Engineer: The target is the sulfurtransferase TusA from Pseudomonadota: MNIDKELDARGLSCPLPILRTKKILSDMTSGQLLKVVATDSGAPKDMQAFANQTGHELVNHSEANGEYTFVFKKK

The starting binder is a nanobody, numbered sequentially rather than by an antibody scheme: EVQLVESGGGLVQPGRSLTLSCAASGSTDGVLGDGWYRQAPGKQRELVAAIDDDYTLYADSVKGRFTISRDNAKNSIYLQMNSLRPEDTALYYCARWYDDPSGEPYWGQGTQVTVSS

This is the structural model for those sequences.
Amino acid sequence: MNIDKELDARGLSCPLPILRTKKILSDMTSGQLLKVVATDSGAPKDMQAFANQTGHELVNHSEANGEYTFVFKKK
Amino acid sequence: EVQLVESGGGLVQPGRSLTLSCAASGSTDGVLGDGWYRQAPGKQRELVAAIDDDYTLYADSVKGRFTISRDNAKNSIYLQMNSLRPEDTALYYCARWYDDPSGEPYWGQGTQVTVSS
């Protein structure tokens, strides 16, 4: 999987991971992939809601050692 | 200079409504989003709602009762609070995030909401 952009959102609290994710996606081209890493425990729910509201695709997400990794595909 | 000034708080009976307003000053260039937080006595400050152009977020405890909105022309952020409960009693703060590395929002001084019979 070729990641076009990455965002390190570890240590950031809601809503910052979302706000920064949206900012980066706004500068991307349709079909490009953004990887986001976050540690806020609410992030999985927030990121799914963000994808649903905006139409960007949450391709997958995973969790390991208190870190959540999300991959978004720009709509 | 960025300043946020909240208003609209007060003492109200359970089940009633209030509208909080936040008048922002300064440039809107680089604004990522805005939000409302609250802090009850002895508790940590918690996010109530956040908004940007395409996205809104609500705490589970207020979904369906509170609505955040923004008027970009007036540089103002609002929180409509319906069906107020005693547990909504708190000092309510407006917050604004800019696109900068610190991640720290600008805060207002807060407006008190007290819900009691």

How does it sit?

Analyst: All structures and binding effects here are inferred by computation, not observed. The nanobody covers TusA's C14–P15 loop and neighboring helices. In CDR2, Y55 lies against target I18, F50 and Q53, while D52 and D54 meet target K22. W97 in CDR3 covers target P15, L16 and L19, and L32 in CDR1 touches target L19 and K23. Framework D60 pairs with target K45.

Engineer: Does D29F cost the nanobody any binding?

Analyst: No, predicted binding holds. Neither aspartate nor phenylalanine at this CDR1 position makes lasting contact with TusA. The starting design remains the running best.

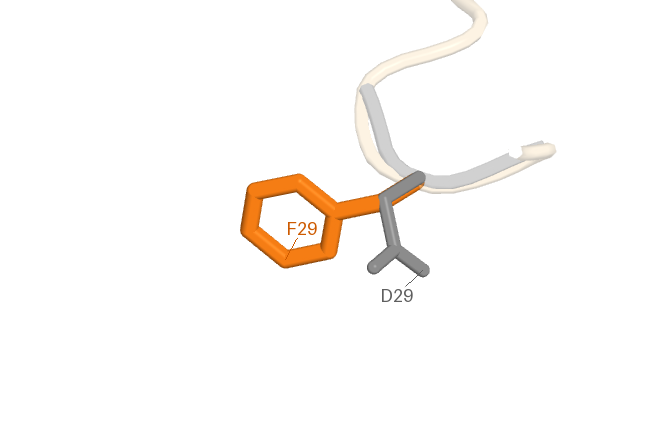
D29F is shown with the old side chain gray and the new one orange; target residues, blue in close-ups, are too distant to appear. The close-ups each come from a single predicted structure, whose polar contacts are dashed; the description keeps to bonds found in a majority of the models.

Engineer: Does Y55T hurt binding?

Analyst: Yes, it hurts predicted binding badly. Tyrosine spreads its ring against target I18, F50 and Q53, whereas with threonine the nanobody cannot be placed reliably. A short side chain probably cannot span that largely hydrophobic patch.

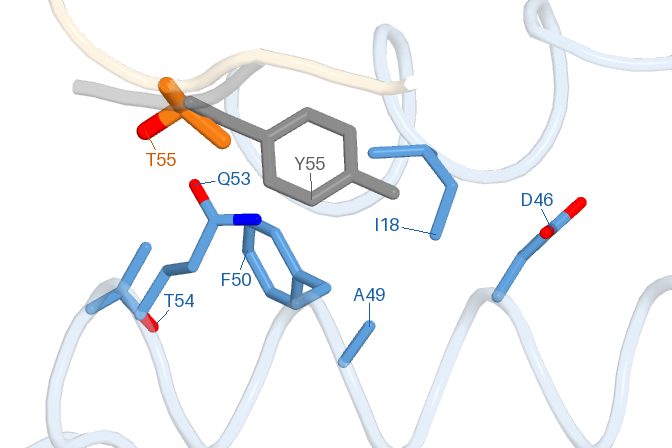
Y55T is overlaid on the earlier design's pose, beside target I18, F50 and Q53.

Engineer: Is the Y55H variant an improvement on the running best?

Analyst: No, a predicted step backward. Histidine still reaches target I18, F50 and Q53, but its smaller, more polar ring probably covers them less well.

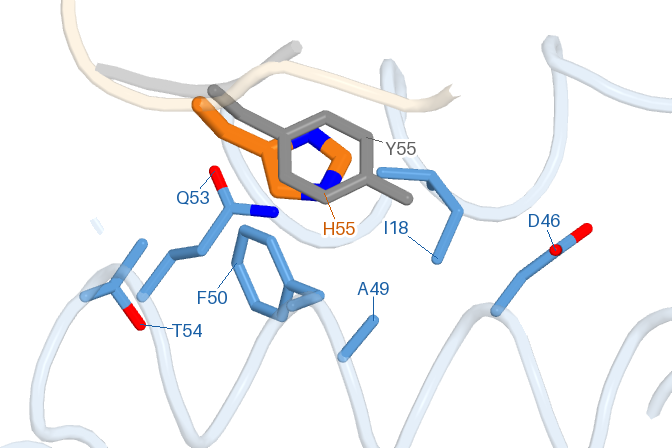
Y55H is shown with target residues including I18, F50 and Q53.

Engineer: Does G33Q cost us anything?

Analyst: Yes, a great deal of predicted binding. This CDR1 glycine only grazes target L19, and glutamine leaves no dependable binding arrangement. There may be no room for a long side chain, or the loop may need glycine's flexibility.

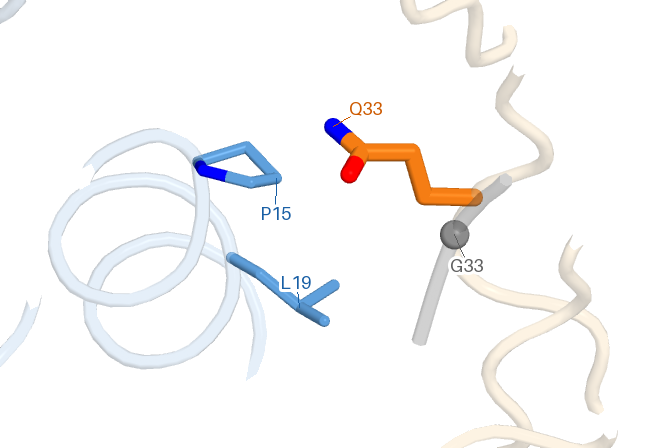
G33Q is shown beside target P15 and L19.

Engineer: Does E104L hurt?

Analyst: No, predicted binding is essentially unchanged. Neither residue at this CDR3 position consistently touches TusA, and the swap is not adopted here.

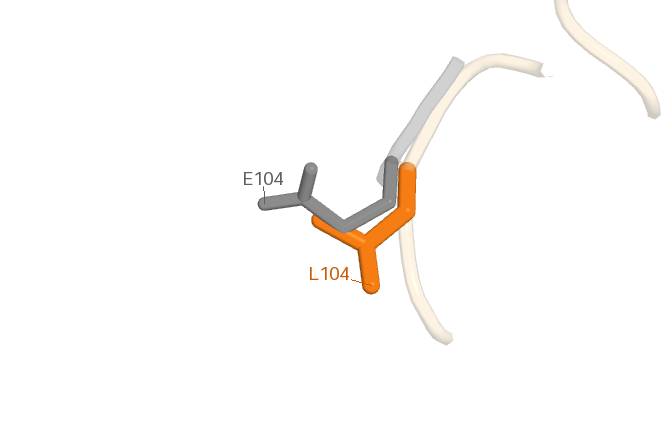
E104L is shown with no target residue near enough to draw.

Engineer: Does Y55N improve on the running best?

Analyst: No, it is a large predicted step backward. Tyrosine's contacts with target I18, F50 and Q53 give way to an uncertain placement. Asparagine and threonine both fare worse than histidine, which suggests that an aromatic ring matters here.

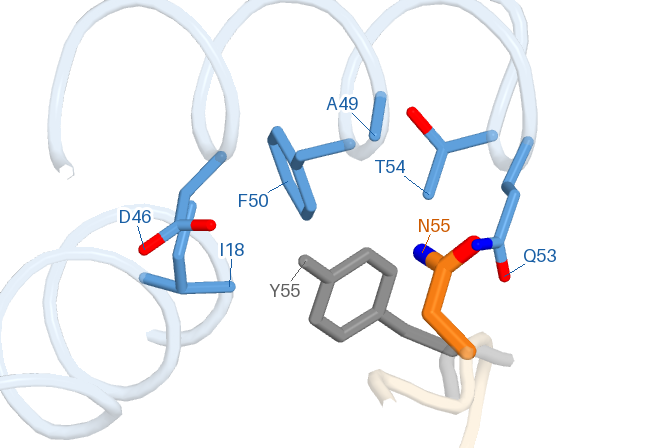
Y55N is overlaid on the earlier design's pose, near target I18, F50 and Q53.

Engineer: Does D54W cost any binding?

Analyst: Yes, predicted binding is lost. The CDR2 aspartate rests against target K22 and forms a salt bridge with it, while tryptophan merely brushes target Q53. Bulk apparently does not replace the charge pair.

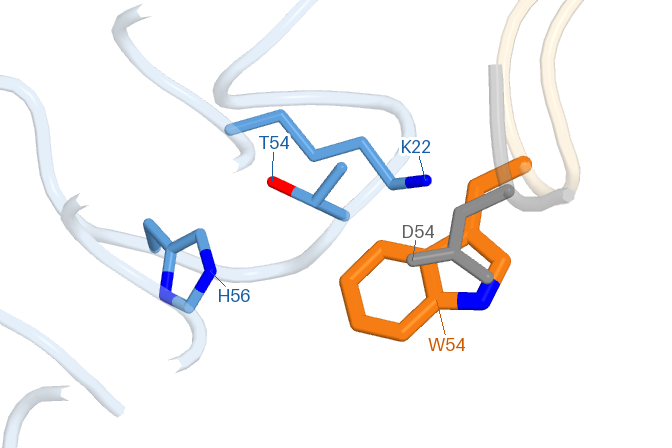
D54W is shown with target K22, T54 and H56.

Engineer: Does L57K hurt binding?

Analyst: No, it is predicted to help. Leucine at this CDR2 position touches target C14. Lysine keeps that contact and adds a salt bridge to target D46, probably because its hydrocarbon stem can stand in for leucine while its charged tip reaches the acid. Elsewhere, binder Y55 gains target A49, and binder L47 loses target P15. This variant becomes the running best.

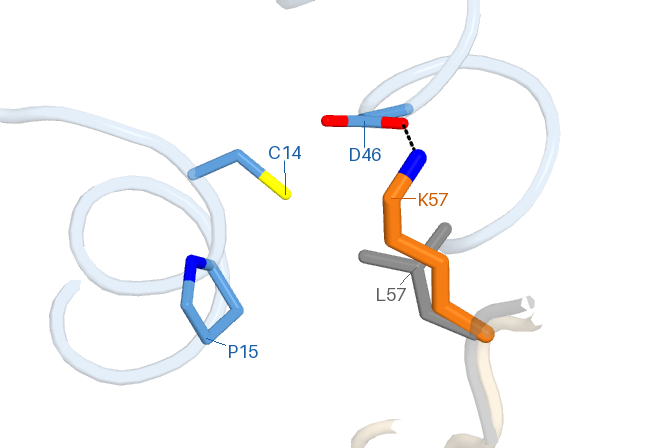
L57K is shown with target C14, P15 and D46.

Engineer: Are D54H and T56W together an improvement on it?

Analyst: No, a large predicted setback. Histidine gives up the salt bridge to target K22 and only skims the surface. Tryptophan, also in CDR2, keeps threonine's backbone hydrogen bond to target Q53 and adds packing there. Binder D52 gains a bridge to target K22, but binder D53 loses its own, and Y55 loses target A49. This variant alone cannot divide the blame between the swaps.

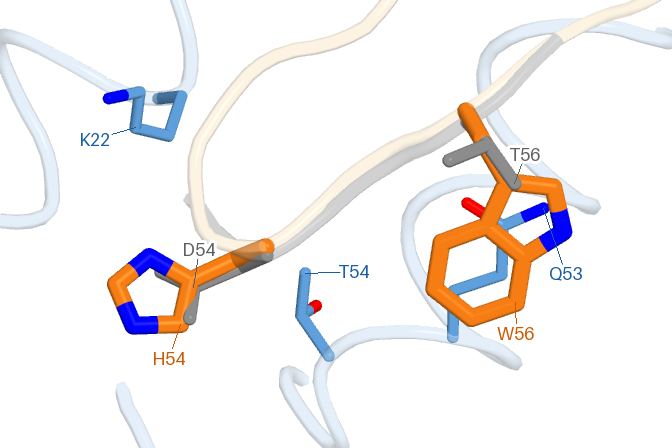
D54H and T56W are shown with target K22, Q53 and T54.

Engineer: Does D54T alone cost us anything?

Analyst: Yes, modelled binding drops. Threonine makes only glancing contact with target K22, Q53 and T54. Every replacement for binder D54 so far removes a negative charge beside that lysine, a plausible common cause.

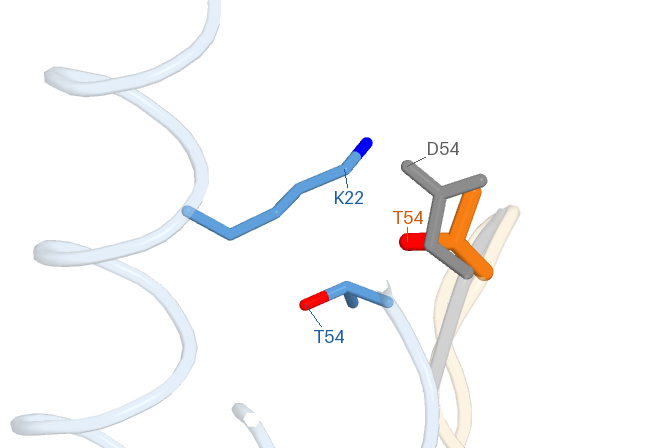
D54T is shown beside target K22 and T54.

Engineer: Does W97V hurt?

Analyst: Yes, predicted binding suffers greatly. Valine in CDR3 still touches target L16 and L19 but misses P15. Prolines stack well against aromatic rings, so the broad tryptophan face probably matters. Other contacts shift too: binder L47 regains target P15, D52 leaves target L19 and takes over D53's bridge to target K22, and Y55 loses target A49.

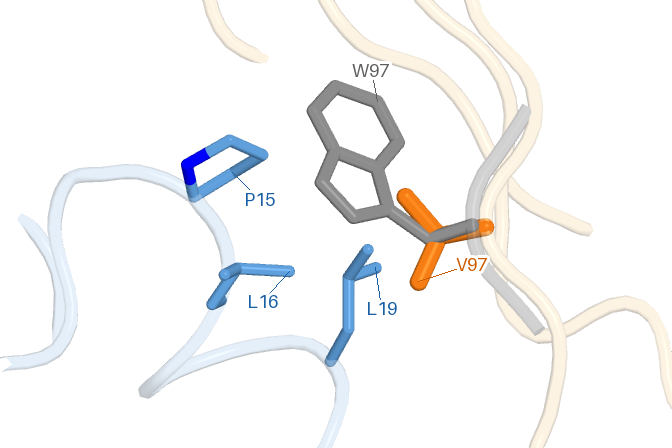
W97V is shown with target P15, L16 and L19.

Engineer: With L57K in place, is Y55H an improvement?

Analyst: No, again a predicted step backward. Histidine keeps target I18, F50 and Q53 but lacks tyrosine's contact with A49, consistent with a ring too small for the patch.

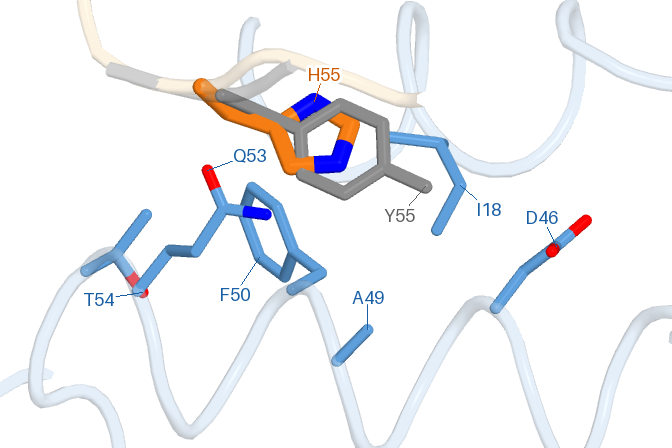
Y55H is shown with target residues including I18, A49, F50 and Q53.

Engineer: Does E104L cost anything alongside L57K?

Analyst: No, this time it gains predicted binding. Position 104 has no lasting target contact before or after, so direct contacts do not explain the gain. Around target K22, binder D52 gains a salt bridge, D54 loses one, and Y55 makes contact, while D52 leaves target L19 and Y55 leaves target A49. The effect may be indirect. The running best now carries L57K and E104L.

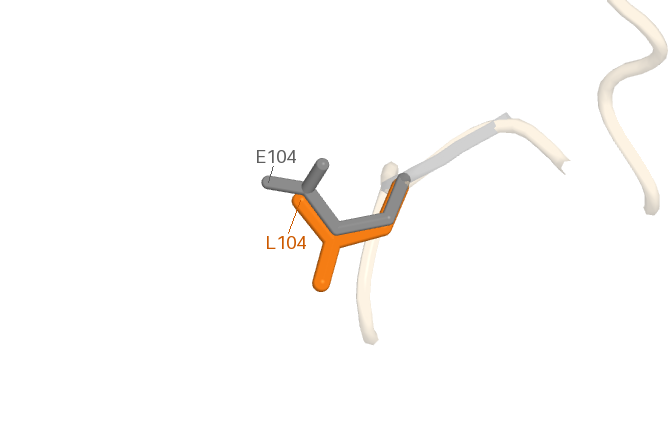
E104L is shown without target residues, as none lies close enough.

Engineer: Does D29F hurt in this background?

Analyst: Yes, now it hurts predicted binding. Neither residue engages TusA steadily, but target K22 loses its bridge to binder D52 and its contact with Y55, while D52 regains target L19. That shift might contribute. A swap that is neutral in one design need not be neutral in another.

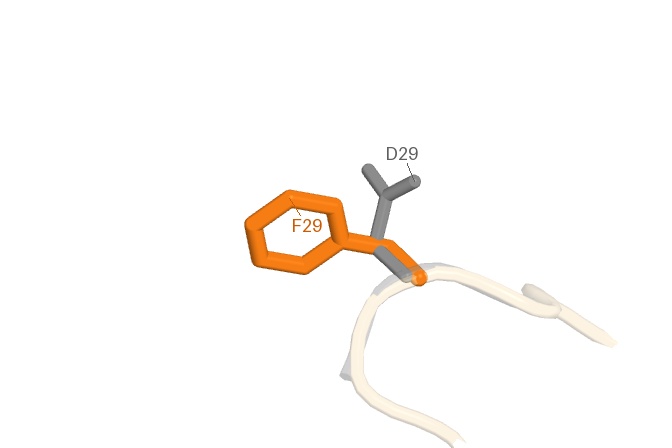
D29F is shown with no target residue within drawing range.

Engineer: Is G33R an improvement on the running best?

Analyst: No, a large predicted step backward. Glycine lightly touches target L19, and with arginine no reliable placement emerges. As with glutamine, crowding or a distorted loop could be responsible.

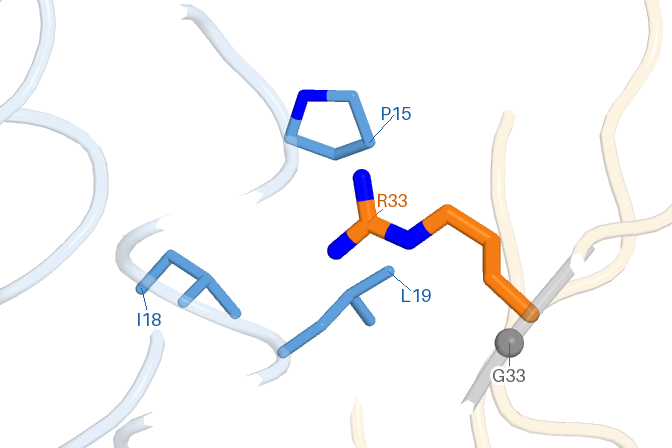
G33R is shown with target P15, I18 and L19.

Engineer: Do D52I and D53G together cost us binding?

Analyst: No, they gain predicted binding. Both CDR2 aspartates give up salt bridges to target K22. Isoleucine instead lies against target I18, L19 and K22, while glycine hardly touches the lysine. In CDR3, D99 gains a salt bridge to target K23, and P101 a backbone hydrogen bond to target R20. Binder Y55 trades target K22 for A49, while binder A50 and W97 lose target P15 and L16, respectively. Hydrophobic packing may suit this helix face better than clustered acids, and glycine may let the loop settle, but neither swap is isolated. Both are kept.

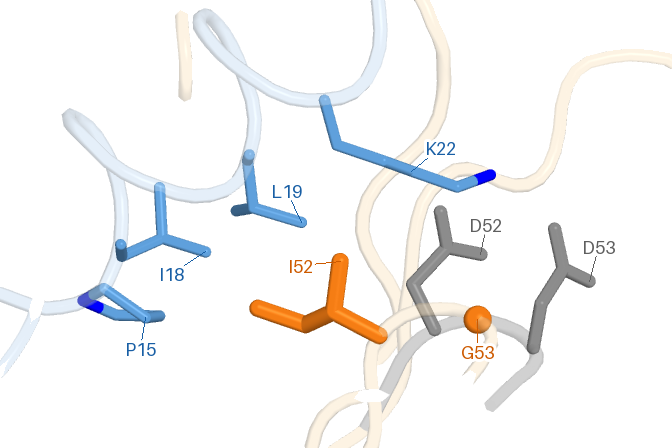
D52I and D53G are shown with target P15, I18, L19 and K22.

Engineer: Which design is best overall?

Analyst: The one carrying D52I, D53G, L57K and E104L. It is predicted to bind far better than the start, with a confidently modelled interface: EVQLVESGGGLVQPGRSLTLSCAASGSTDGVLGDGWYRQAPGKQRELVAAIIGDYTKYADSVKGRFTISRDNAKNSIYLQMNSLRPEDTALYYCARWYDDPSGLPYWGQGTQVTVSS

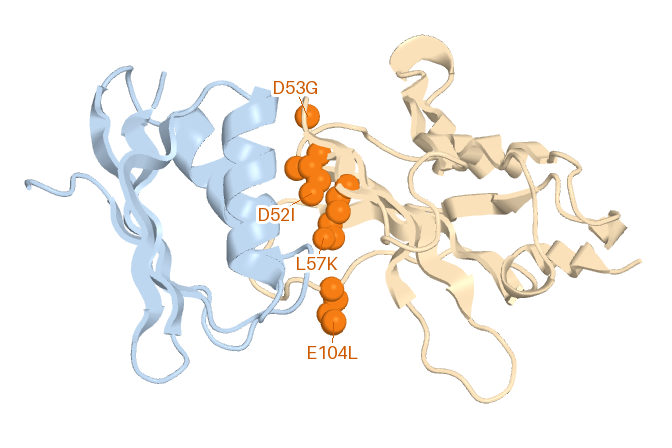
The final complex shows TusA in pale blue and the nanobody in pale orange, with side chains changed from the start as orange spheres.

Engineer: What does this target want from a binder?

Analyst: The predictions favor two large aromatics: Y55 against target I18, A49, F50 and Q53, and W97 over target P15 and L19. Hydrophobic I52 and L32 add coverage around target L19, though the evidence for I52 comes paired with G53.

Around that core, they favor lysine at binder position 57, reaching past target C14 to D46. Binder D60 and D99 pair with target K45 and K23, and the backbones of binder T56 and P101 hydrogen-bond to target Q53 and R20, though no variant isolates those bonds. Leucine at 104 helps in the L57K background, without a clear structural reason.

They argue against shrinking either aromatic, putting long side chains at binder G33, or adding D29F once L57K and E104L are present. They also favor keeping binder D54, since every variant replacing it fares worse, although its salt bridge is absent from the final design.